# Editing a nanobody against a recombinase catalytic domain

The target is a resolvase/invertase-type recombinase catalytic domain-containing protein from a Deltaproteobacteria bacterium, and the sequence may represent just one domain. The binder is a 114-residue nanobody (VHH).

Target sequence: METKKLRVAIFSRLYSKDNLPIPRQKERLREEVWSRGYEIVAEFWEEDLPPDLPLEERRELKRFMTAVWNNALNIDGVFIIDFENLSLISRKEYLNLMIFFEQNDIMVITREGIYCPDEWMAGLSF

Starting binder: QVQLQESGGGLVQAGGSLRLSCAASGSDLSLYAMGWYRQAPGKQREFVAISPFDVSDYAGSVKGRFTISRDNAKNTVYLQMNSLEPEDTAVYYCNVKIKREDYWGQGTQVTVSA

Backbone model:
């Protein structure tokens, strides 16, 4: 029985560490995504960015969102380490990004769970 | 049902400016990302600008000349076009995606004469 591989982009903020250099961090994340049976179609890395970098200056995040909007990636999901790794400060920014994923029918895949747009929106209280 | 209505197009000389508007109705789109595309005769529709929440991004050919903005109280998205060039001549469309499905307005013609 053939099953369709999910097409996934990786988005992650990475920081240099004395005992785990960035290239090895990327390799570990790729292996983690591959082990789940996904096809990696694009990678977006924010390396050693300052924690207070204005959202407008986050070039990789903008490049990712534009590529999704233009259908250049045609992905089923985005893999992130966790929501804190996205490093969005305001609840409005997180809500807007989740709505952006919902608009494009993109699953958010983390180490702790898979968040489908329909299930995520259905879980919002009224 | 979402409906989009563009306006503000017209004829302008090179170096001039226009402001396009896209009024949305049928749904509250205040938290939604929205975009602008354009289509010149005989060409495919091409990306111009996107405005998801507090950020914006542009096609390389219009960066520094075009500015997308929005007025959520009016449920309206704008495209300010400065330093217009003849190659900017096209029908301009605003769009929104809902569940990966694109919704388009009827378009507004922009014509830039040399």
């Amino acid at each position: 029985m053939e099953t369709k591989k999910l097409r996934v982009a990786i988005f992650s903020r990475l920081y240099s560490k004395d005992n785990l250099p960035i290239p090895r961090q990327k390799e570990r994340l790729r292996e983690e995504v591959w082990s789940r049976g996904y096809e990696i179609v694009a990678e977006f890395w924010e390396e050693d960015l300052p924690p207070d970098l204005p959202l407008e200056e986050r070039r990789e995040l903008k490049r990712f969102m534009t590529a999704v909007w233009n259908n250049a990636l045609n992905i089923d999901g985005v893999f992130i380490i966790d929501f804190e790794n996205l490093s969005l400060i305001s609840r409005k920014e997180y809500l807007n990004l989740m709505i952006f994923f919902e608009q494009n029918d993109i699953m958010v895949i983390t180490r702790e769970g898979i968040y489908c747009p329909d299930e995520w929106m259905a879980g919002l209280s009224f | 049902q979402v409906q989009l209505q563009e306006s503000g197009g017209g004829l302008v000389q090179a170096g001039g400016s226009l402001r396009l508007s896209c009024a949305a109705s049928g749904s509250d789109l205040s938290l939604y990302a929205m975009g602008w595309y354009r289509q010149a005769p005989g060409k495919q529709r091409e990306f111009v600008a996107i405005s998801p929440f507090d950020v914006s991004d542009y096609a390389g050919s219009v960066k520094g000349r075009f500015t997308i903005s929005r007025d959520n109280a009016k449920n309206t998205v704008y495209l300010q076009m400065n330093s217009l060039e003849p190659e900017d001549t096209a029908v301009y469309y605003c769009n929104v995606k809902i569940k990966r499905e694109d919704y388009w307005g009827q378009g507004t013609q922009v014509t830039v004469s040399a």

The site is mostly helical, formed by the target's Leu55 to Asn70 and Lys92 to Asn104 stretches and nearby loops. Numbering runs sequentially along each chain, without an antibody scheme. All complexes here are computed models, so the binding outcomes are predictions rather than measurements.

## R100K

R100K, in CDR3, is predicted to be tolerated, leaving the starting design in place. The binder's Arg100 hydrogen-bonds to the backbone of the target's Ile75, Asn104 and Asp105. Lysine gives up those bonds but keeps the main-chain link to target Gln103, suggesting that the guanidinium group is dispensable.

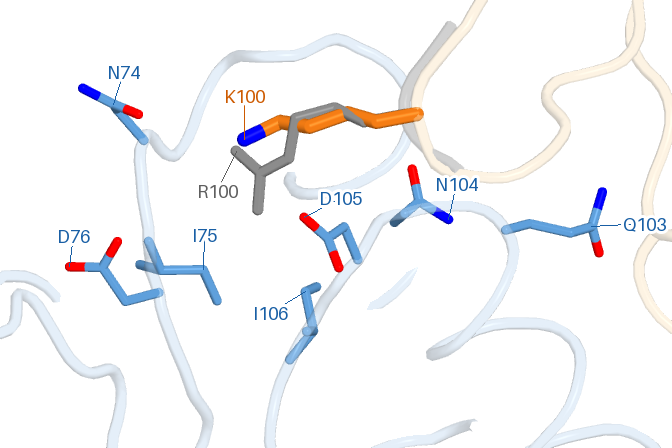
R100K near the target's Ile75, Gln103, Asn104 and Asp105, with the old side chain gray, the new one orange and target residues blue. In every panel, a dashed line is a polar contact in that particular model; a bond that most other predictions lack is treated as absent in the text.

## Y32I/F53I/K97L

This variant is predicted to be severely damaging. The original residues span the site: Tyr32 meets the target's Ile99 and Gln103, Phe53 lies against its Leu55 and Met65, and Lys97 hydrogen-bonds to its Trp69 and Asn71. With all three replaced, the model finds no reliable binding arrangement, and no single edit can be blamed.

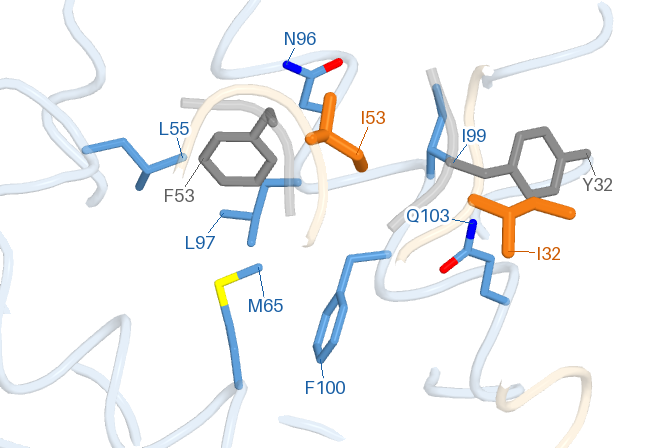
Y32I and F53I beside the target's Leu55, Met65, Ile99 and Gln103.

## Y32S

On its own, Y32S is predicted to be tolerated, though it is not kept. Serine hardly reaches the target's Ile99 and Gln103, and the binder's Asp54 loses its salt bridge to target Lys92. Neither the CDR1 ring nor that ion pair appears essential.

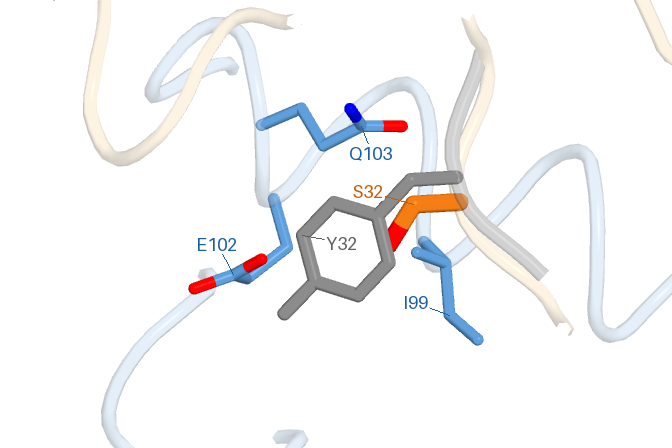
Y32S facing the target's Ile99, Glu102 and Gln103.

## D102R

D102R is predicted to be advantageous and gives the best design so far. In CDR3, Asp102 only grazes the target's Asn71, whereas the longer arginine donates a hydrogen bond to the backbone of target Trp69. The binder's Lys97 also gains a bond to the Val68 backbone. Carbonyls near a helix end are often free to accept such bonds, which may explain why a cationic donor suits this spot.

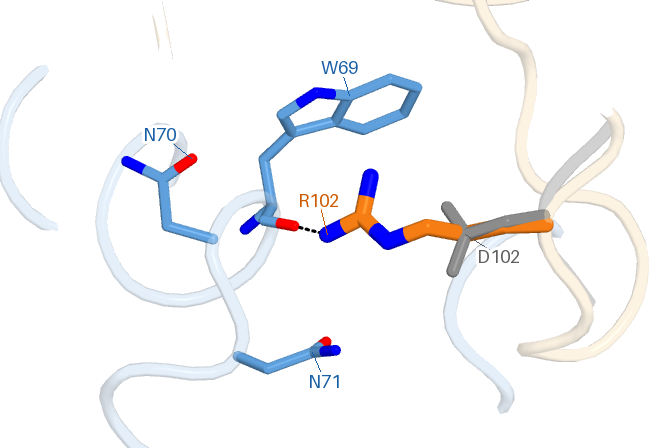
D102R beside the target's Trp69, Asn70 and Asn71.

## K97Q/K99R/R102W

Together, these CDR3 edits are predicted to be strongly damaging. Gln97 still rests against the target's Trp69 but lacks the lysine's bonds to Val68, Trp69, Asn71 and Asn104. Trp102 loses the arginine's backbone bond, while Arg99 trades a salt bridge with target Glu102 for one with Asp105. Stripping donors from around Trp69 is a plausible cause.

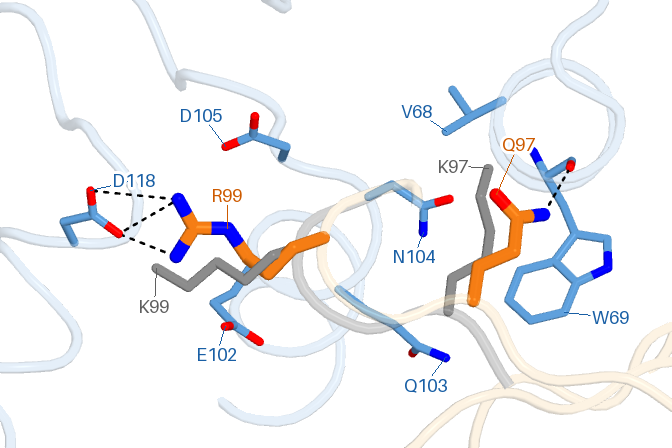
K97Q and K99R among the target's Val68, Trp69, Gln103, Asp105 and Asp118.

## S56T

The prediction for S56T is neutral, and serine stays. This CDR2 position bonds to the target's Glu56 and Lys62 through its main chain, which threonine does equally well.

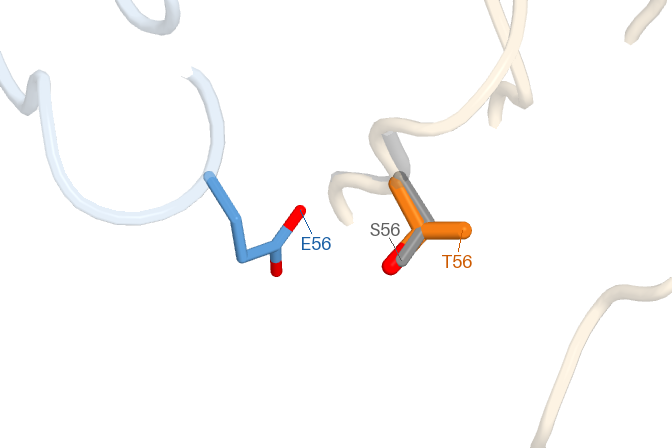
S56T next to the target's Glu56.

## R100G

Removing the side chain with R100G is predicted to be advantageous, and the edit joins D102R in the best design so far. The arginine's contacts with the target's Ile75, Asn104 and Asp105 vanish, leaving the main-chain bond to Gln103. Contacts alone do not explain the gain; perhaps glycine lets the loop adopt its bound shape more easily.

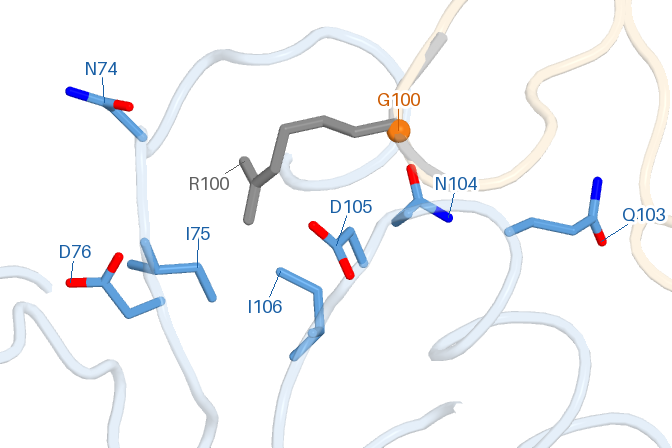
R100G near the target's Ile75, Gln103, Asn104 and Asp105.

## S56T again

With Gly100 present, S56T is again predicted to be tolerated and is not adopted. The main-chain bonds to the target's Glu56 and Lys62 persist, and the extra methyl group adds nothing evident.

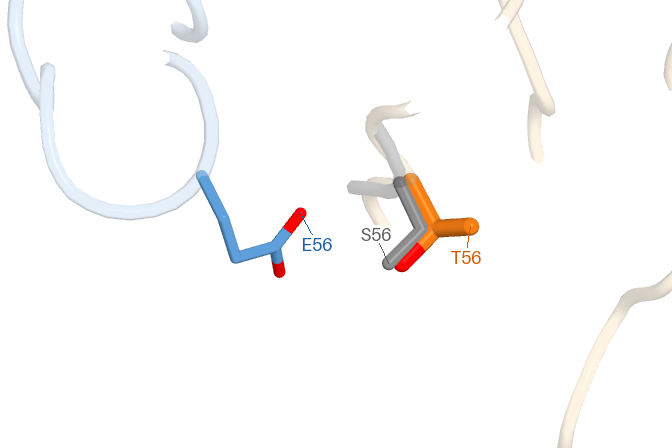
S56T alongside the target's Glu56.

## G35E/F53E/K97E

Introducing three glutamates is predicted to be severely damaging, and no dependable complex emerges. Gly35 sits at the edge of the target's Trp69, Phe53 covers its Leu55 and Met65, and Lys97 donates bonds to its backbone carbonyls. A carboxylate seems ill suited to each setting, although the effects cannot be separated.

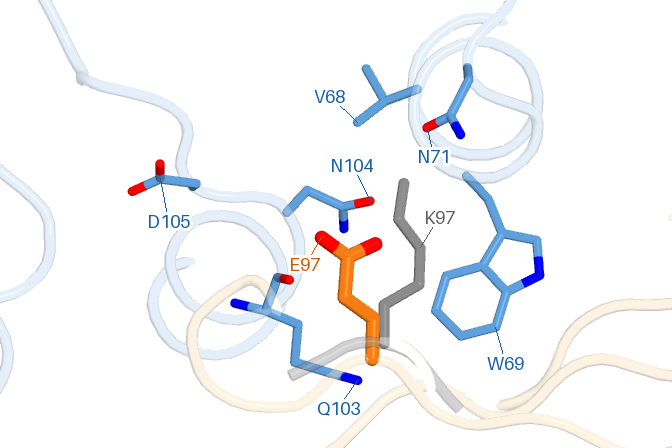
K97E laid onto the earlier design's pose, near the target's Val68, Trp69, Asn71 and Asn104.

## N95D/K97T/G100S

A strongly damaging effect is predicted for this CDR3 variant. Position 95 makes only marginal contact with the target's Trp69 before and after, and Ser100 adds a bond to the backbone of target Asn104. Thr97 is too short to reproduce the lysine's hydrogen-bond network, the most visible loss, though the other edits may contribute.

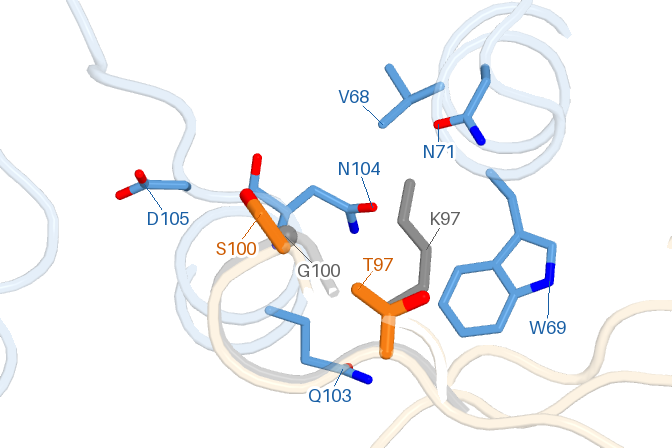
K97T and G100S with the target's Val68, Trp69, Gln103 and Asn104.

## A33F/I50Y/K97S

This combination is also predicted to be heavily damaging. Phe33 in CDR1 extends to the target's Met65 and Asn96, and Tyr50 in CDR2 adds hydrogen bonds to its Thr66. Ser97, however, retains only the main-chain bond to target Gln103. The new aromatic contacts either fail to compensate or themselves crowd the interface.

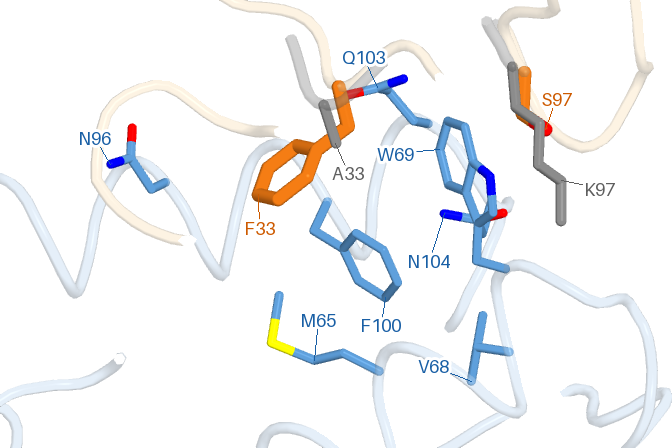
A33F and K97S around the target's Met65, Trp69, Phe100 and Gln103.

## L31N/P52W/S56A

These edits are predicted to be advantageous, and all three enter the best design so far. Pro52 contacts only the target's Met65, whereas Trp52 spreads across Leu55, Leu61 and Met65. Asn31 still touches target Ile99, and Ala56 keeps the main-chain bond to Lys62 while losing that to Glu56. Covering the hydrophobic patch with an indole is the likeliest benefit, but no variant isolates it.

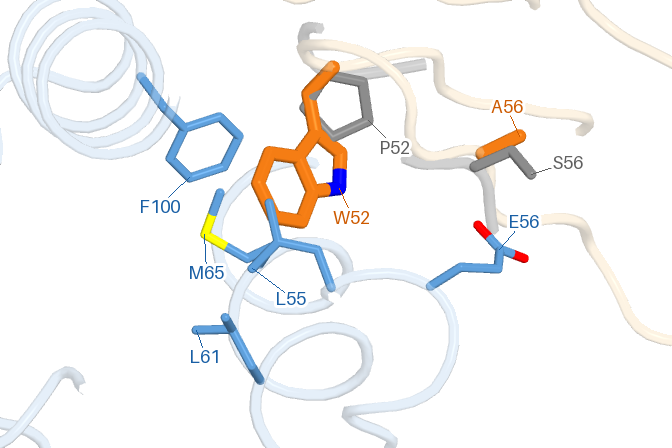
P52W and S56A by the target's Leu55, Glu56, Leu61 and Met65.

## G35L

G35L alone is predicted to be severely damaging. Glycine makes just a glancing contact with the target's Trp69, yet with leucine no credible complex forms. As glutamate here also accompanied a large loss, the position probably has little room for a side chain.

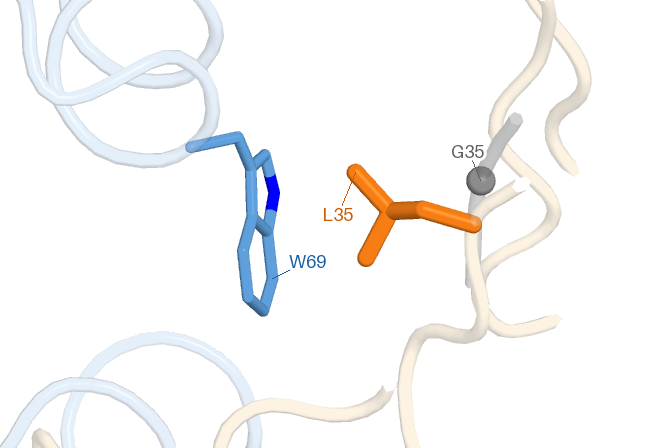
G35L beside the target's Trp69.

## Y32Q

Glutamine at position 32, Y32Q, is predicted to be tolerated but is not retained. It gives up the tyrosine's contact with the target's Ile99 and gains a hydrogen bond to Gln103. As with serine, the ring seems optional.

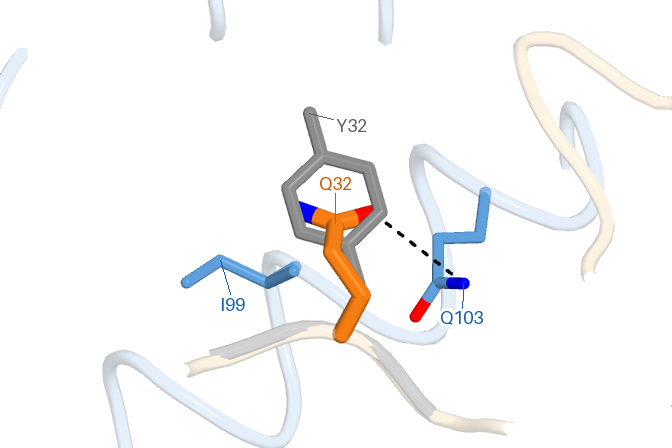
Y32Q facing the target's Ile99 and Gln103.

## D54Q

D54Q makes no appreciable predicted difference, so aspartate remains. By now this CDR2 residue only skims the target's Leu55 and Glu56, and glutamine is similarly peripheral.

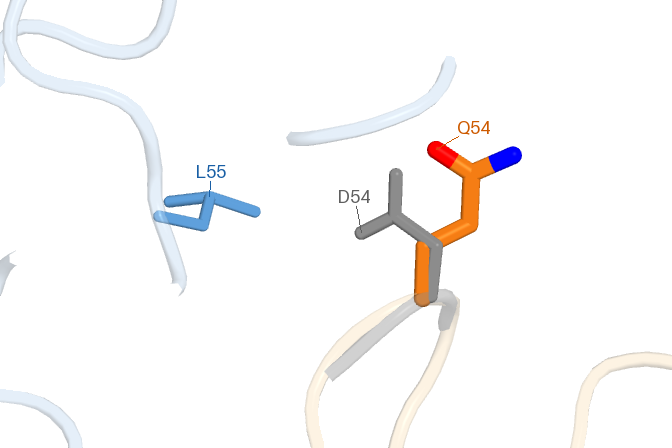
D54Q near the target's Leu55.

## V55I/K99R/G100R

This variant is predicted to be damaging. Like valine, the binder's Ile55 meets the target's Leu55, Glu56 and Lys62. Arg99 adds a salt bridge to target Asp118, and Arg100 recovers its old backbone bonds, while Trp52 shifts from Leu61 toward Asn96 and Leu97. The decline fits the earlier preference for glycine at 100, although the other edits may share responsibility.

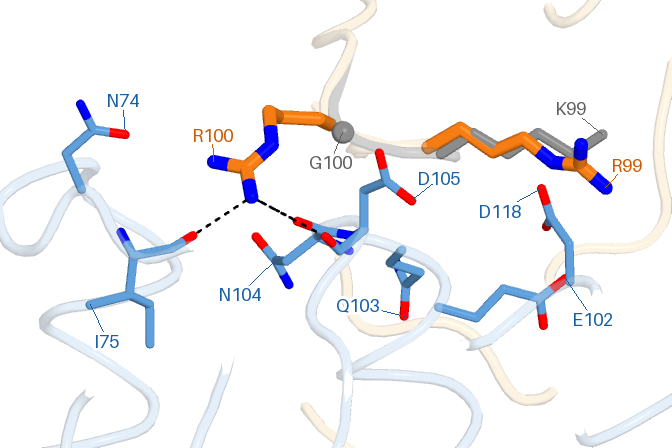
K99R and G100R near the target's Ile75, Gln103, Asp105 and Asp118.

## F53R/A56Q/K99T

The predicted effect of these edits is damaging. Phe53 lies against the target's Leu55, Lys92, Glu93 and Asn96; arginine keeps only the Asn96 contact and brings positive charge close to Lys92. Gln56 and Thr99 preserve their main-chain bonds, and Gln56 regains one to target Glu56. Lost packing and repulsion at 53 are therefore the main suspects.

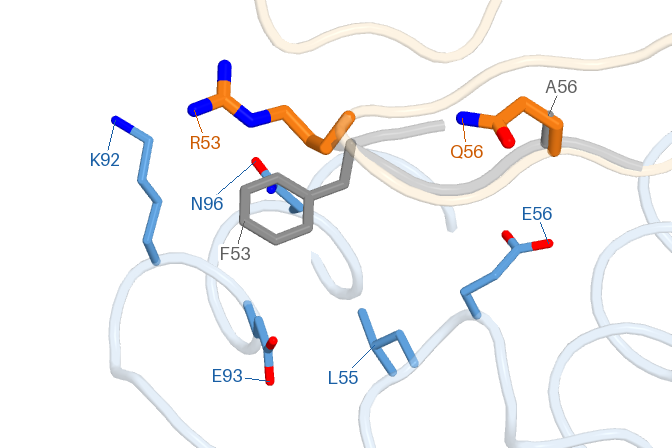
F53R and A56Q among the target's Leu55, Glu56, Lys92 and Asn96.

## A33L

Enlarging this CDR1 residue with A33L is predicted to be damaging. Leucine keeps the alanine's contacts with the target's Trp69, Phe100 and Gln103, but the binder's Trp52 loses Leu61, and its Phe53 loses Leu55 and Glu93. The added bulk may displace CDR2, which would also fit the poor showing of the Phe33 variant.

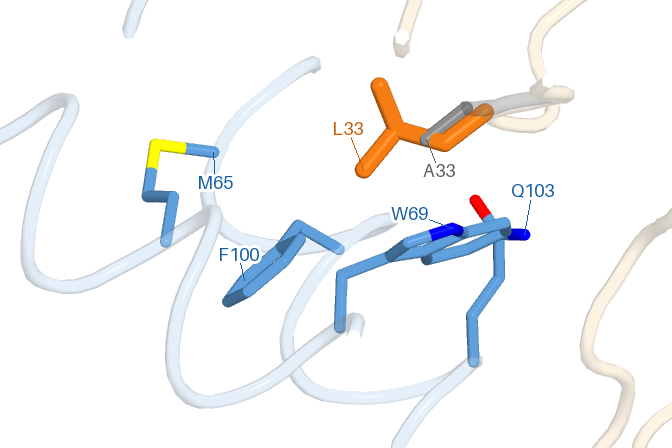
A33L against the target's Met65, Trp69, Phe100 and Gln103.

## G100L

G100L is predicted to be damaging. Leucine gains contact with the target's Asp105 but loses the main-chain bond to Gln103. A greasy side chain beside a carboxylate seems a poor exchange for that bond.

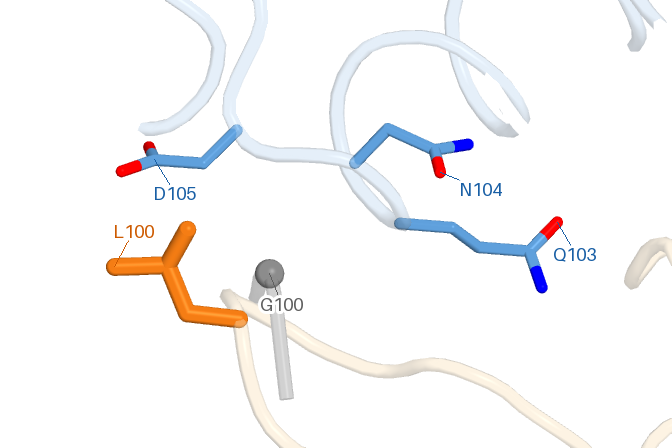
G100L beside the target's Gln103, Asn104 and Asp105.

## The final design

The best design overall carries L31N/P52W/S56A/R100G/D102R. It is predicted to be far better than the start, and its interface is modeled with confidence.

Final binder: QVQLQESGGGLVQAGGSLRLSCAASGSDLSNYAMGWYRQAPGKQREFVAISWFDVADYAGSVKGRFTISRDNAKNTVYLQMNSLEPEDTAVYYCNVKIKGERYWGQGTQVTVSA

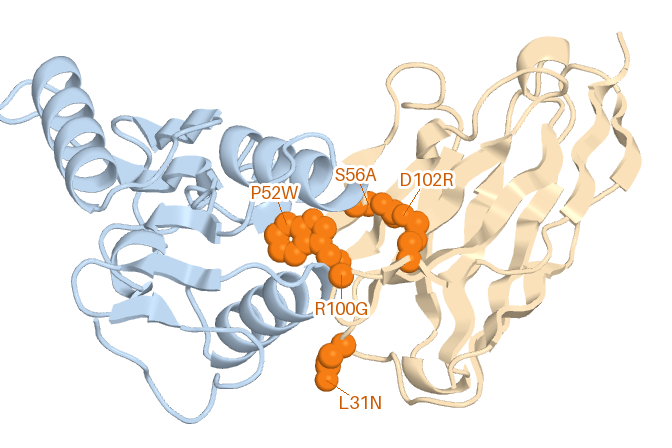
The whole final complex, with the target pale blue, the binder pale orange and side chains that differ from the start as orange spheres.

## What this target wants from a binder

The predictions favor a binder that surrounds the target's Trp69 with close packing and hydrogen-bond donors. The binder's Ala33, Phe47 and Ile50 supply packing, while Lys97 and Arg102 reach the neighboring target backbone. Every variant replacing Lys97 fares much worse, although each also carries other edits.

In CDR2, the models favor large aromatics: Trp52 over the target's Leu55, Leu61 and Met65, and Phe53 between its Leu55 and Asn96. Binder positions 33, 97, 99 and 100 hold target Gln103 through their main chains, with glycine the preferred residue tried at 100. Positions 32, 54 and 56 accept modest polar replacements.

The predictions argue against bulk at binder positions 33 and 35 and leucine at 100, and less directly against charge at 53 or losing the long cationic donors at 97 and 102. Extra contacts alone do not guarantee better predicted binding.